Reading a nanobody interface on a CHRD domain

A phenylalanine stands where a strand gives way to a loop in the target, a CHRD domain-containing protein from Chitinophagaceae. The binder, a nanobody, meets both that loop and the neighbouring strands. All structures and outcomes here are computed from modelled interfaces, not measured.

Target: MFQRLTFTVLSVAALAAASCKKSQETVTYAGNNLPLTASQVVPVPASPSPATGNINASYDNTSRTLSYSVTWANTTDSVTSIRVYGPAEAGFQGALVQQFPFNTPAVGTPPRRKSGSFSQTLAVDNTVVKENELLAGLFYVQVFTKASTSVPELRGQILLQRSN

Starting nanobody, numbered sequentially along its chain: QVQLVESGGGLVQAGGSLRLSCAASGFIFSFEEMGWYRQAPGKEREFVAAILPGGGLTYYADSVKGRFTISRDNAKNTVYLQMNSLKPEDTAVYYCAVEISSSSTTADGKIYWGQGTQVTVSS

Predicted starting complex, target first:
Amino acid sequence: MFQRLTFTVLSVAALAAASCKKSQETVTYAGNNLPLTASQVVPVPASPSPATGNINASYDNTSRTLSYSVTWANTTDSVTSIRVYGPAEAGFQGALVQQFPFNTPAVGTPPRRKSGSFSQTLAVDNTVVKENELLAGLFYVQVFTKASTSVPELRGQILLQRSN
Amino acid sequence: QVQLVESGGGLVQAGGSLRLSCAASGFIFSFEEMGWYRQAPGKEREFVAAILPGGGLTYYADSVKGRFTISRDNAKNTVYLQMNSLKPEDTAVYYCAVEISSSSTTADGKIYWGQGTQVTVSS
């Protein structure tokens, strides 16, 4: 009798109803046009670079992934790497978390990587990068040039605010 | 997936103007460098203009400086190329482009291309 197969339909409806409850809880955060400056470098340079830059960032607690972009202009030499550090407050040094060297030559147009952009993600795993420390602004970007592999030209804290 | 759709090309007299648009999707538009390239028949694709995310810093090929203006509208996920004082040598297919980081270990990016829009400048 094929009429017994209709009883399984009721079970499917119950499962569908249970699954609808879980979708409400995403909290989003953003940092827009955050300053990337020489004066944030630790220790503060005696002759700070006139270079400028910014950070844009977004985070949500469902993906647990920070997305960010870095721009810079008028660095003293070509940018050679972008790095993320933390946890540390402004004025203090943290540990290296991410490092991204440029492997391609700084040639052609636009100008020889004295101005440019970079984008990447950072996983929030609650071991290396703790969500509460990220949301407290304790992670920061540093920009390195040919002038030094160990002394950054620019620094900026990743400051997030709830956006929803 | 990255999608870039150019529009606004056409036929125009020398000395005239056109405005190209590129609608973008599949990435965080406000985070990425956007650009315009062009390719004339029998020539290699060449850089025209770029606009950085954030502060909107711009770059131009020498051949278009003072005549072309790149801009972006992050609310509309759109990049524009205003082309003024057009010359016959500006005749080309114009491509919208985005440079996105493509490596988990380097800062180097990959360029993604639109399908292009034809611009023809008659004398």
């Amino acid at each position: 009798m094929f009429q017994r197969l209709t009883f399984t339909v009721l079970s499917v409806a119950a499962l569908a109803a249970a699954s609808c409850k879980k979708s409400q809880e995403t909290v989003t955060y953003a940092g827009n046009n955050l300053p990337l400056t020489a004066s944030q470098v630790v220790p503060v340079p005696a002759s700070p670079s006139p270079a400028t830059g910014n950070i844009n960032a977004s985070y949500d607690n469902t993906s647990r992934t920070l997305s960010y972009s870095v721009t810079w202009a008028n660095t003293t030499d070509s940018v050679t790497s972008i790095r993320v550090y933390g946890p540390a407050e402004a004025g203090f040094q943290g540990a290296l978390v991410q490092q991204f060297p440029f492997n391609t030559p700084a040639v052609g147009t636009p100008p020889r990587r004295k101005s440019g952009s970079f984008s990447q993600t950072l996983a929030v795993d609650n071991t290396v990068v703790k969500e509460n420390e990220l949301l407290a602004g304790l992670f920061y970007v540093q920009v390195f040039t040919k002038a030094s592999t160990s002394v950054p030209e620019l620094r900026g804290q990743i400051l997030l605010q709830r956006s929803n | 997936q990255v999608q870039l759709v150019e529009s606004g090309g056409g036929l125009v007299q020398a000395g005239g103007s056109l405005r190209l648009s590129c609608a973008a999707s599949g990435f965080i538009f406000s985070f990425e460098e956007m650009g315009w390239y062009r390719q004339a028949p029998g020539k290699e694709r060449e850089f025209v203009a770029a606009i950085l995310p954030g502060g909107g810093l711009t770059y131009y090929a020498d051949s278009v400086k003072g005549r072309f203006t790149i801009s972006r509208d992050n609310a509309k996920n759109t990049v524009y190329l205003q082309m003024n004082s057009l010359k016959p040598e500006d005749t080309a297919v114009y491509y919208c482009a985005v440079e996105i980081s493509s490596s988990s270990t380097t800062a180097d990016g990959k360029i993604y291309w639109g399908q292009g829009t034809q611009v023809t400048v008659s004398s």

What happens with Phe31→His and Asp108→Tyr together? The binder's Phe31, in CDR1, rests on target Asn56, Ala57, Ser67, Tyr68 and Ser69. Its Asp108, in CDR3, lies against target Phe102 and hydrogen-bonds to Asn103 and Thr104. Predicted affinity falls sharply. The variant has no reliable pose, and either mutation could be responsible.

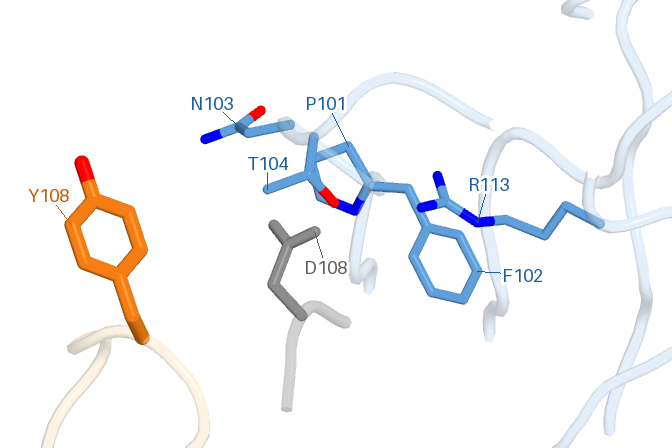
Asp108→Tyr overlaid on the parent pose near target Phe102, Asn103 and Thr104, with the old side chain gray, the new one orange and the target blue. Each close-up shows one of several predicted models, with close polar atoms joined by dashes; the text goes by what most predictions agree on, which may be fewer bonds.

How does Asp108→Asn fare alone? The aspartate hydrogen-bonds to the backbone of target Asn103 and Thr104. Predicted binding is greatly reduced, and no dependable pose emerges. Asparagine has nearly the same shape, so this loop probably favors the carboxylate, a charged and strong hydrogen-bond acceptor.

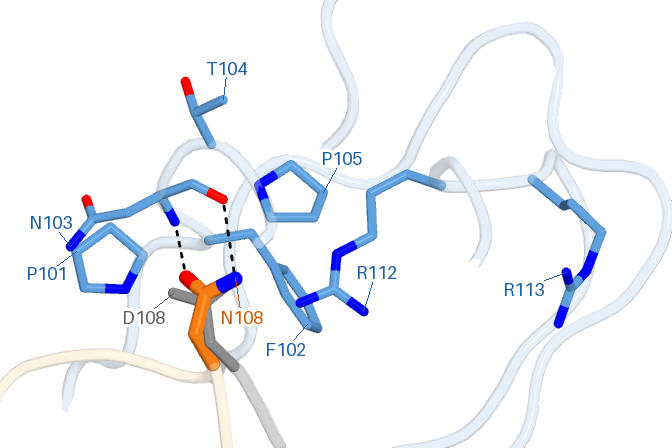
Asp108→Asn beside target Phe102, Asn103, Thr104 and Arg113.

What about Leu52→Asp with Ser101→Glu? Leu52 in CDR2 covers target Gly116, while Ser101 in CDR3 hydrogen-bonds to the backbone of target Ser119. The variant scores far below the parent sequence and cannot be placed with confidence. Burying a charge against these uncharged strand residues may be costly at either position.

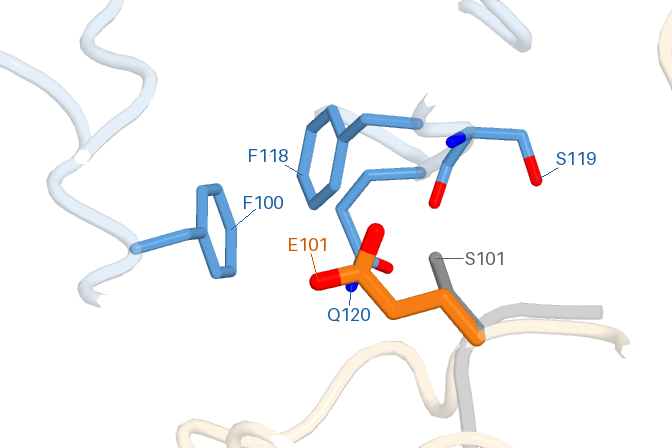
Ser101→Glu overlaid on the parent pose near target Phe118, Ser119 and Gln120.

What comes of Leu57→Ile and Thr106→Ser? Leu57 in CDR2 grazes target Ala73 and Ser115, and Thr106 in CDR3 brushes target Phe100, Pro101, Asn103 and Phe118. Predicted affinity rises, and both mutations enter the parent sequence. Ile57 additionally skims target Trp72, Ser106 no longer reaches Phe118, and the binder's Tyr59 stops packing against target Ser115. These small shifts do not explain the gain.

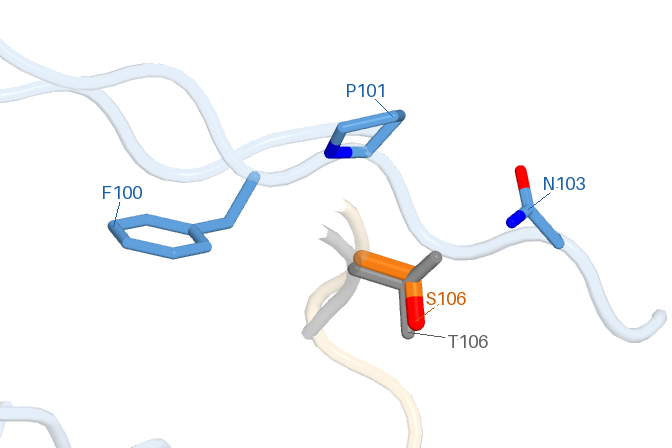
Thr106→Ser next to target Phe100, Pro101 and Asn103.

Where do Tyr59→Leu and Ser104→His lead? Tyr59 in CDR2 now leans on target Arg112 and hydrogen-bonds to the backbone of Ser115, while Ser104 in CDR3 just reaches target Phe100. Predicted binding is much reduced. Leu59 keeps no lasting contact, and His104 only grazes Phe100. Losing the ring's reach is a plausible cause, though the histidine may contribute.

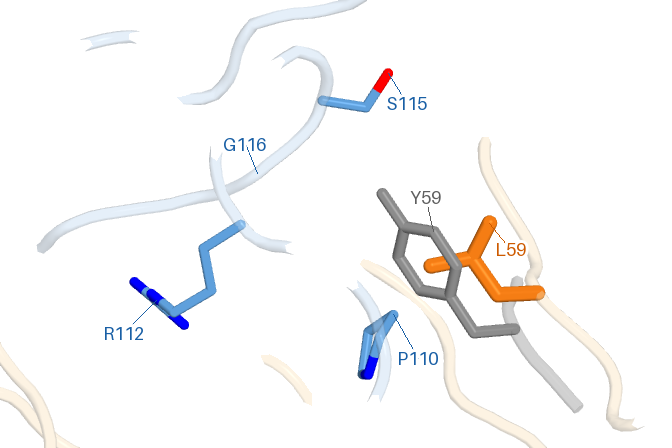
Tyr59→Leu near target Pro110, Arg112 and Ser115.

What does Ser106→Phe do? The serine lightly touches target Phe100, Pro101 and Asn103. Predicted affinity drops steeply, with no trustworthy pose. A large ring here may disturb the way the adjacent CDR3 residues sit on the target loop.

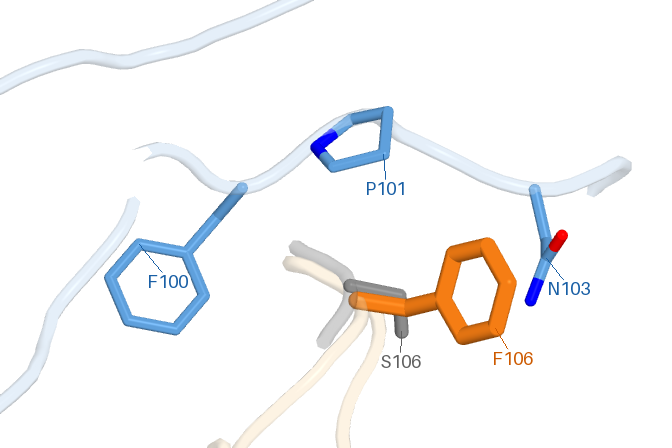
Ser106→Phe beside target Phe100, Pro101 and Asn103.

How do Ser104→Ala and Asp108→Ser compare with the parent sequence? Ser104 brushes target Phe100, and Asp108 now has a salt bridge to target Arg113 alongside its loop contacts. The pair scores far below it. Ala104 skims target Gln98, Phe100 and Gln120, and the binder's Phe31 gains a backbone hydrogen bond to target Ser69, but Ser108 holds nothing steadily. The missing carboxylate is the likelier cause.

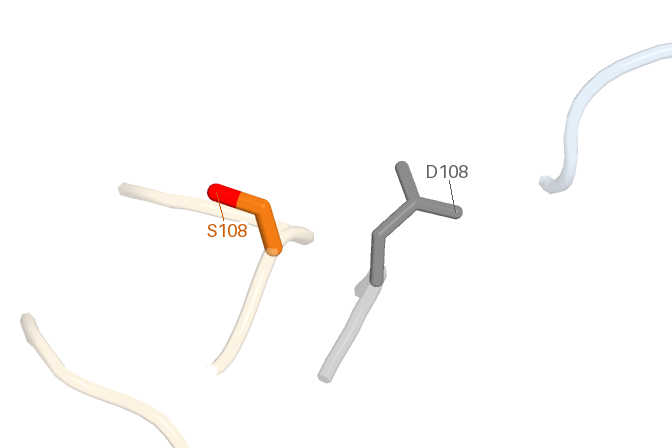
Asp108→Ser with the old binder overlaid on the new pose, and no target residue near enough to draw.

What follows from Ser106→Thr and Ala107→Pro? Ser106 makes only light contact, whereas Ala107 nestles among target Phe100, Phe102 and Phe118 and shares a backbone hydrogen bond with Pro101. Predicted binding is severely reduced, and the pose is uncertain. Proline lacks a backbone NH and restricts the chain, which could break that pairing, although its effect is not isolated.

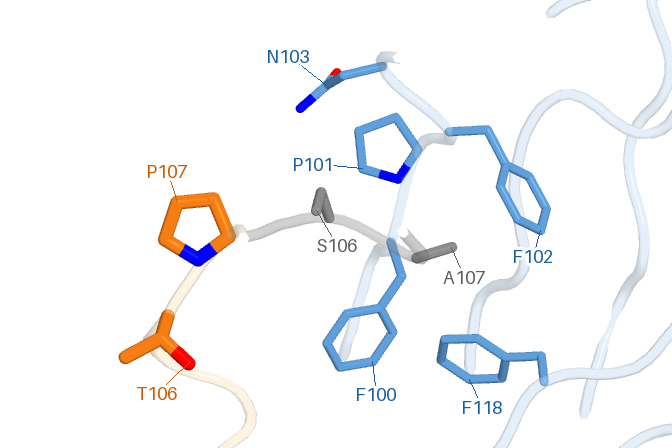
Ala107→Pro and Ser106→Thr overlaid on the parent pose near target Phe100, Pro101, Phe102 and Phe118.

What is the effect of Ser104→Arg with Asp108→Gly? Ser104 sits at the edge of target Phe100, while Asp108 engages Phe102, Asn103, Thr104 and Arg113. Predicted affinity falls a long way, leaving no convincing pose. Glycine cannot replace the aspartate's side-chain bonds, and the long arginine may add trouble of its own.

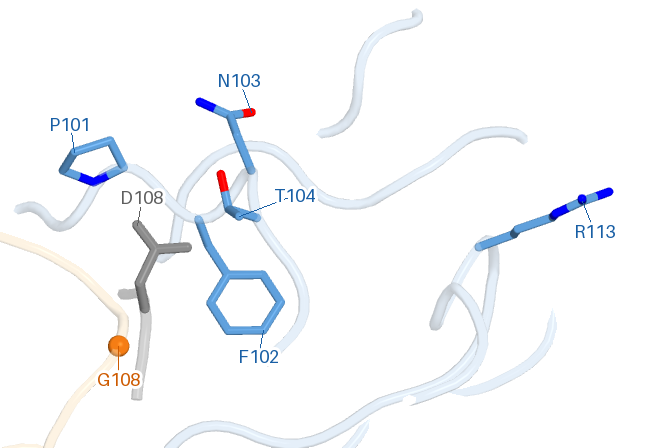
Asp108→Gly near target Phe102, Asn103, Thr104 and Arg113.

And Phe31→His paired with Asp108→Gln? Phe31 covers the target strands around Ala57 and Tyr68, and Asp108 binds the loop at Asn103 and Thr104. This variant scores far below the parent sequence and has no reliable placement. Glutamine is longer than aspartate and uncharged, and histidine is more polar than phenylalanine, so both contact patches may suffer.

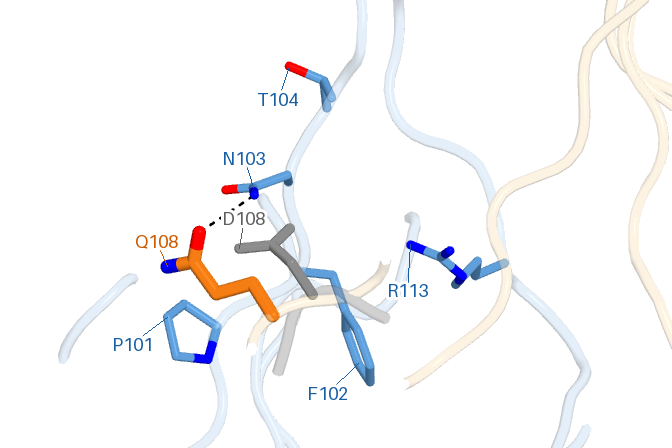
Asp108→Gln beside target Phe102, Asn103, Thr104 and Arg113.

What does Tyr59→Phe change? The tyrosine rests on target Arg112 and hydrogen-bonds to the Ser115 backbone. Predicted binding is improved, and the mutation is kept. Phe59 packs against target Pro110 and Ser115, and the binder's Phe31 gains a backbone hydrogen bond to target Ser69. Taken with the leucine variant, this suggests that the ring matters and the hydroxyl is dispensable.

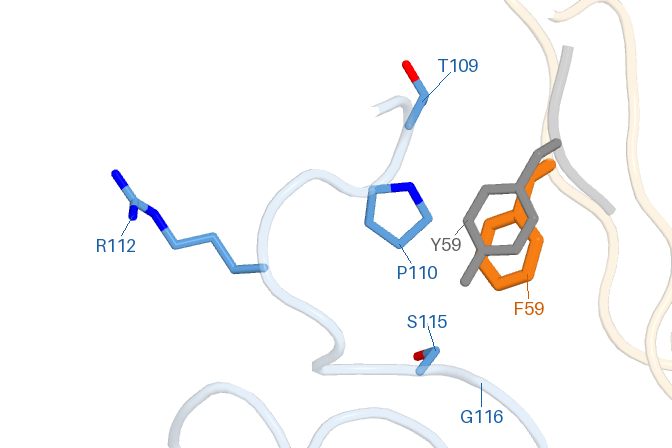
Tyr59→Phe among target Pro110, Arg112 and Ser115.

How do Glu32→Tyr and Ile111→Tyr turn out? Glu32 in CDR1 hydrogen-bonds to target Ser119, while Ile111 in CDR3 has no persistent target contact. Predicted affinity rises, and both join the parent sequence. Tyr32 lies against Ser119, and Tyr111 stays clear of the target. The binder gains hydrogen bonds from the Phe31 backbone to Ser119 and from Ser106 to Asn103, while its Glu33 loses one to Ser117. Better seating on the strand may explain the gain, but neither tyrosine can be credited alone.

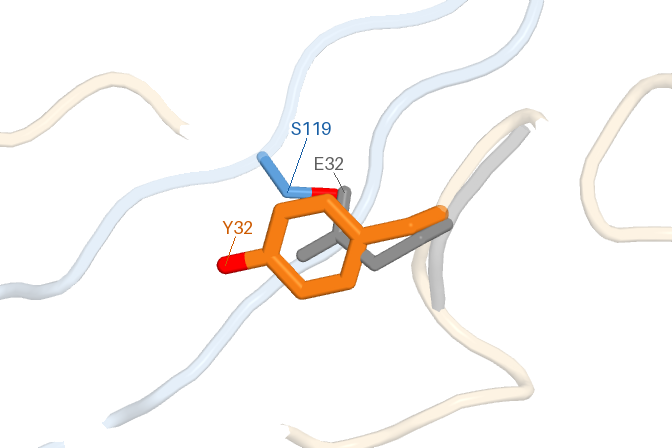
Glu32→Tyr next to target Ser119.

What results from Phe31→Gln with Ala50→Ser? Phe31 covers its strand patch and hydrogen-bonds through its backbone to target Ser69 and Ser119, while Ala50 in CDR2 makes no regular contact. Predicted binding is greatly reduced, with no credible pose. A flexible, polar glutamine probably replaces the flat ring poorly, though Ser50 could also alter the nanobody itself.

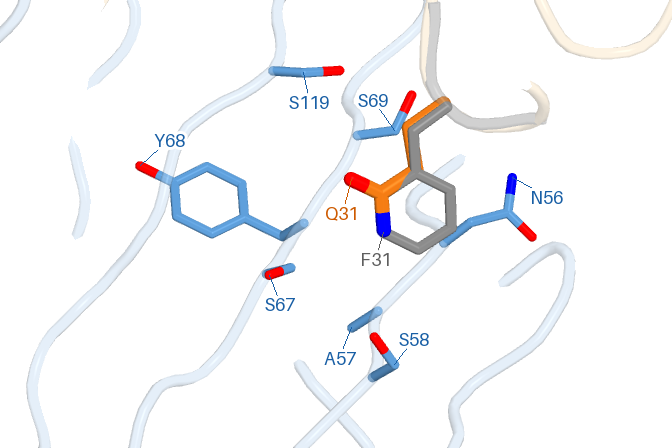
Phe31→Gln overlaid on the parent pose near target Asn56, Ala57, Ser67, Tyr68 and Ser69.

How does Ile28→Trp perform? This CDR1 isoleucine grazes target Ser58 and Ser67. The variant scores below the parent sequence. Trp28 packs more fully on both serines, so the contacts do not explain the decline, and extra contact alone is no guarantee of progress.

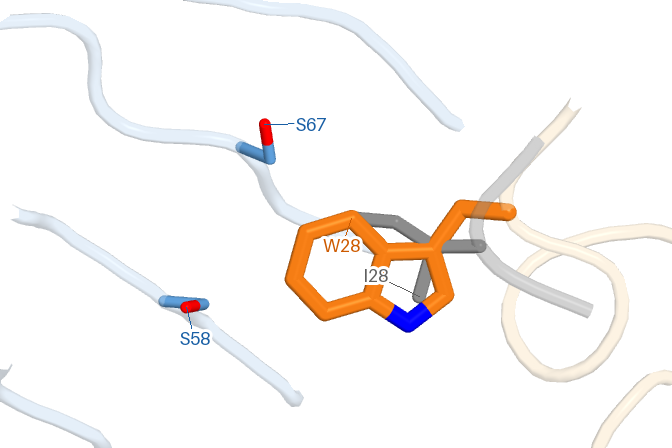
Ile28→Trp beside target Ser58 and Ser67.

What happens when Ser106→Phe accompanies Tyr111→Phe? Ser106 now hydrogen-bonds to target Asn103, and Tyr111 has no stable contact. Predicted affinity falls sharply. Phe106 meets target Gln99, Phe111 meets Thr109, and the binder's Glu33 and Phe59 engage Arg113. Asp108 gains a different hydrogen bond to Asn103 but loses its packing on Phe102 and its bonds to the loop backbone. As before, bulk at position 106 may be unseating CDR3.

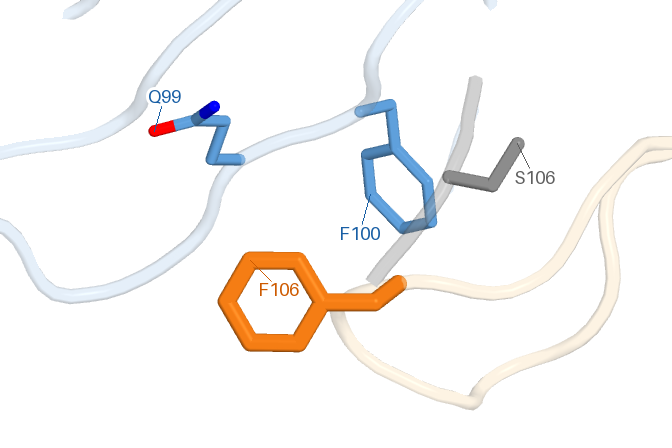
Ser106→Phe near target Gln99 and Phe100, with the old binder overlaid on the new pose.

What about Ser106→Thr with Tyr111→Ile, both starting residues? Ser106 bonds to target Asn103, while Tyr111 remains off the interface. Predicted binding is reduced. Thr106 merely brushes Phe100, Pro101 and Asn103, Ile111 still makes no steady contact, and the binder's Leu52 gains packing on target Thr71. The lost hydrogen bond may matter, but so may an indirect effect of position 111.

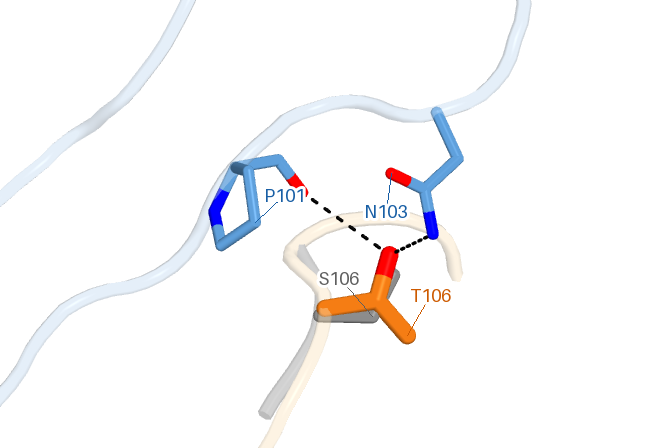
Ser106→Thr next to target Pro101 and Asn103.

The best design overall carries Glu32→Tyr, Leu57→Ile, Tyr59→Phe, Thr106→Ser and Ile111→Tyr. It scores far above the start, and its interface is predicted with confidence.

Final nanobody: QVQLVESGGGLVQAGGSLRLSCAASGFIFSFYEMGWYRQAPGKEREFVAAILPGGGITFYADSVKGRFTISRDNAKNTVYLQMNSLKPEDTAVYYCAVEISSSSTSADGKYYWGQGTQVTVSS

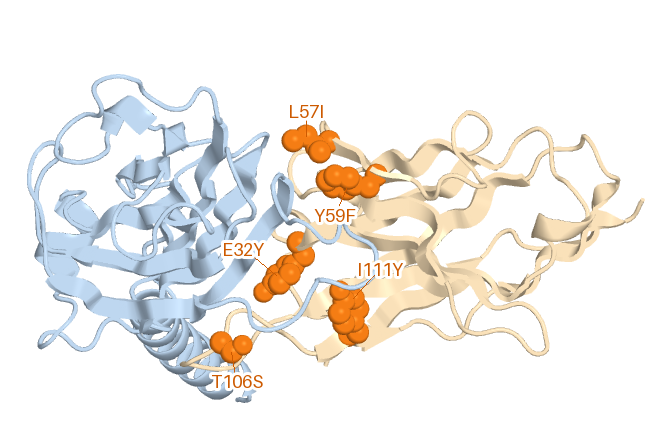
The whole final complex, with the target pale blue, the binder pale orange and the side chains that differ from the start as orange spheres.

What does this target want from a binder? At its loop, the predictions favor a compact CDR3 stretch: a small hydroxyl at 106 for target Asn103, alanine at 107 among the target's phenylalanines with its backbone paired to Pro101, and aspartate at 108 for Asn103 and Thr104. Even asparagine fails to substitute for that aspartate.

Across the target's strands, the predictions favor aromatic binder residues: Phe31 over the patch around Ala57 and Tyr68, Tyr32 on Ser119 and Phe59 on Ser115. The binder's Leu52 and Pro53 add nonpolar packing at target Gly116 and Ser117, and its Ser103 backbone bonds to target Gln120.

The predictions argue against losing the carboxylate at 108 or adding a bulky ring at 106 or 28. With less certainty, because these mutations come only in pairs, they also disfavor polar residues at 31, acids at 52 or 101, leucine at 59 and proline at 107.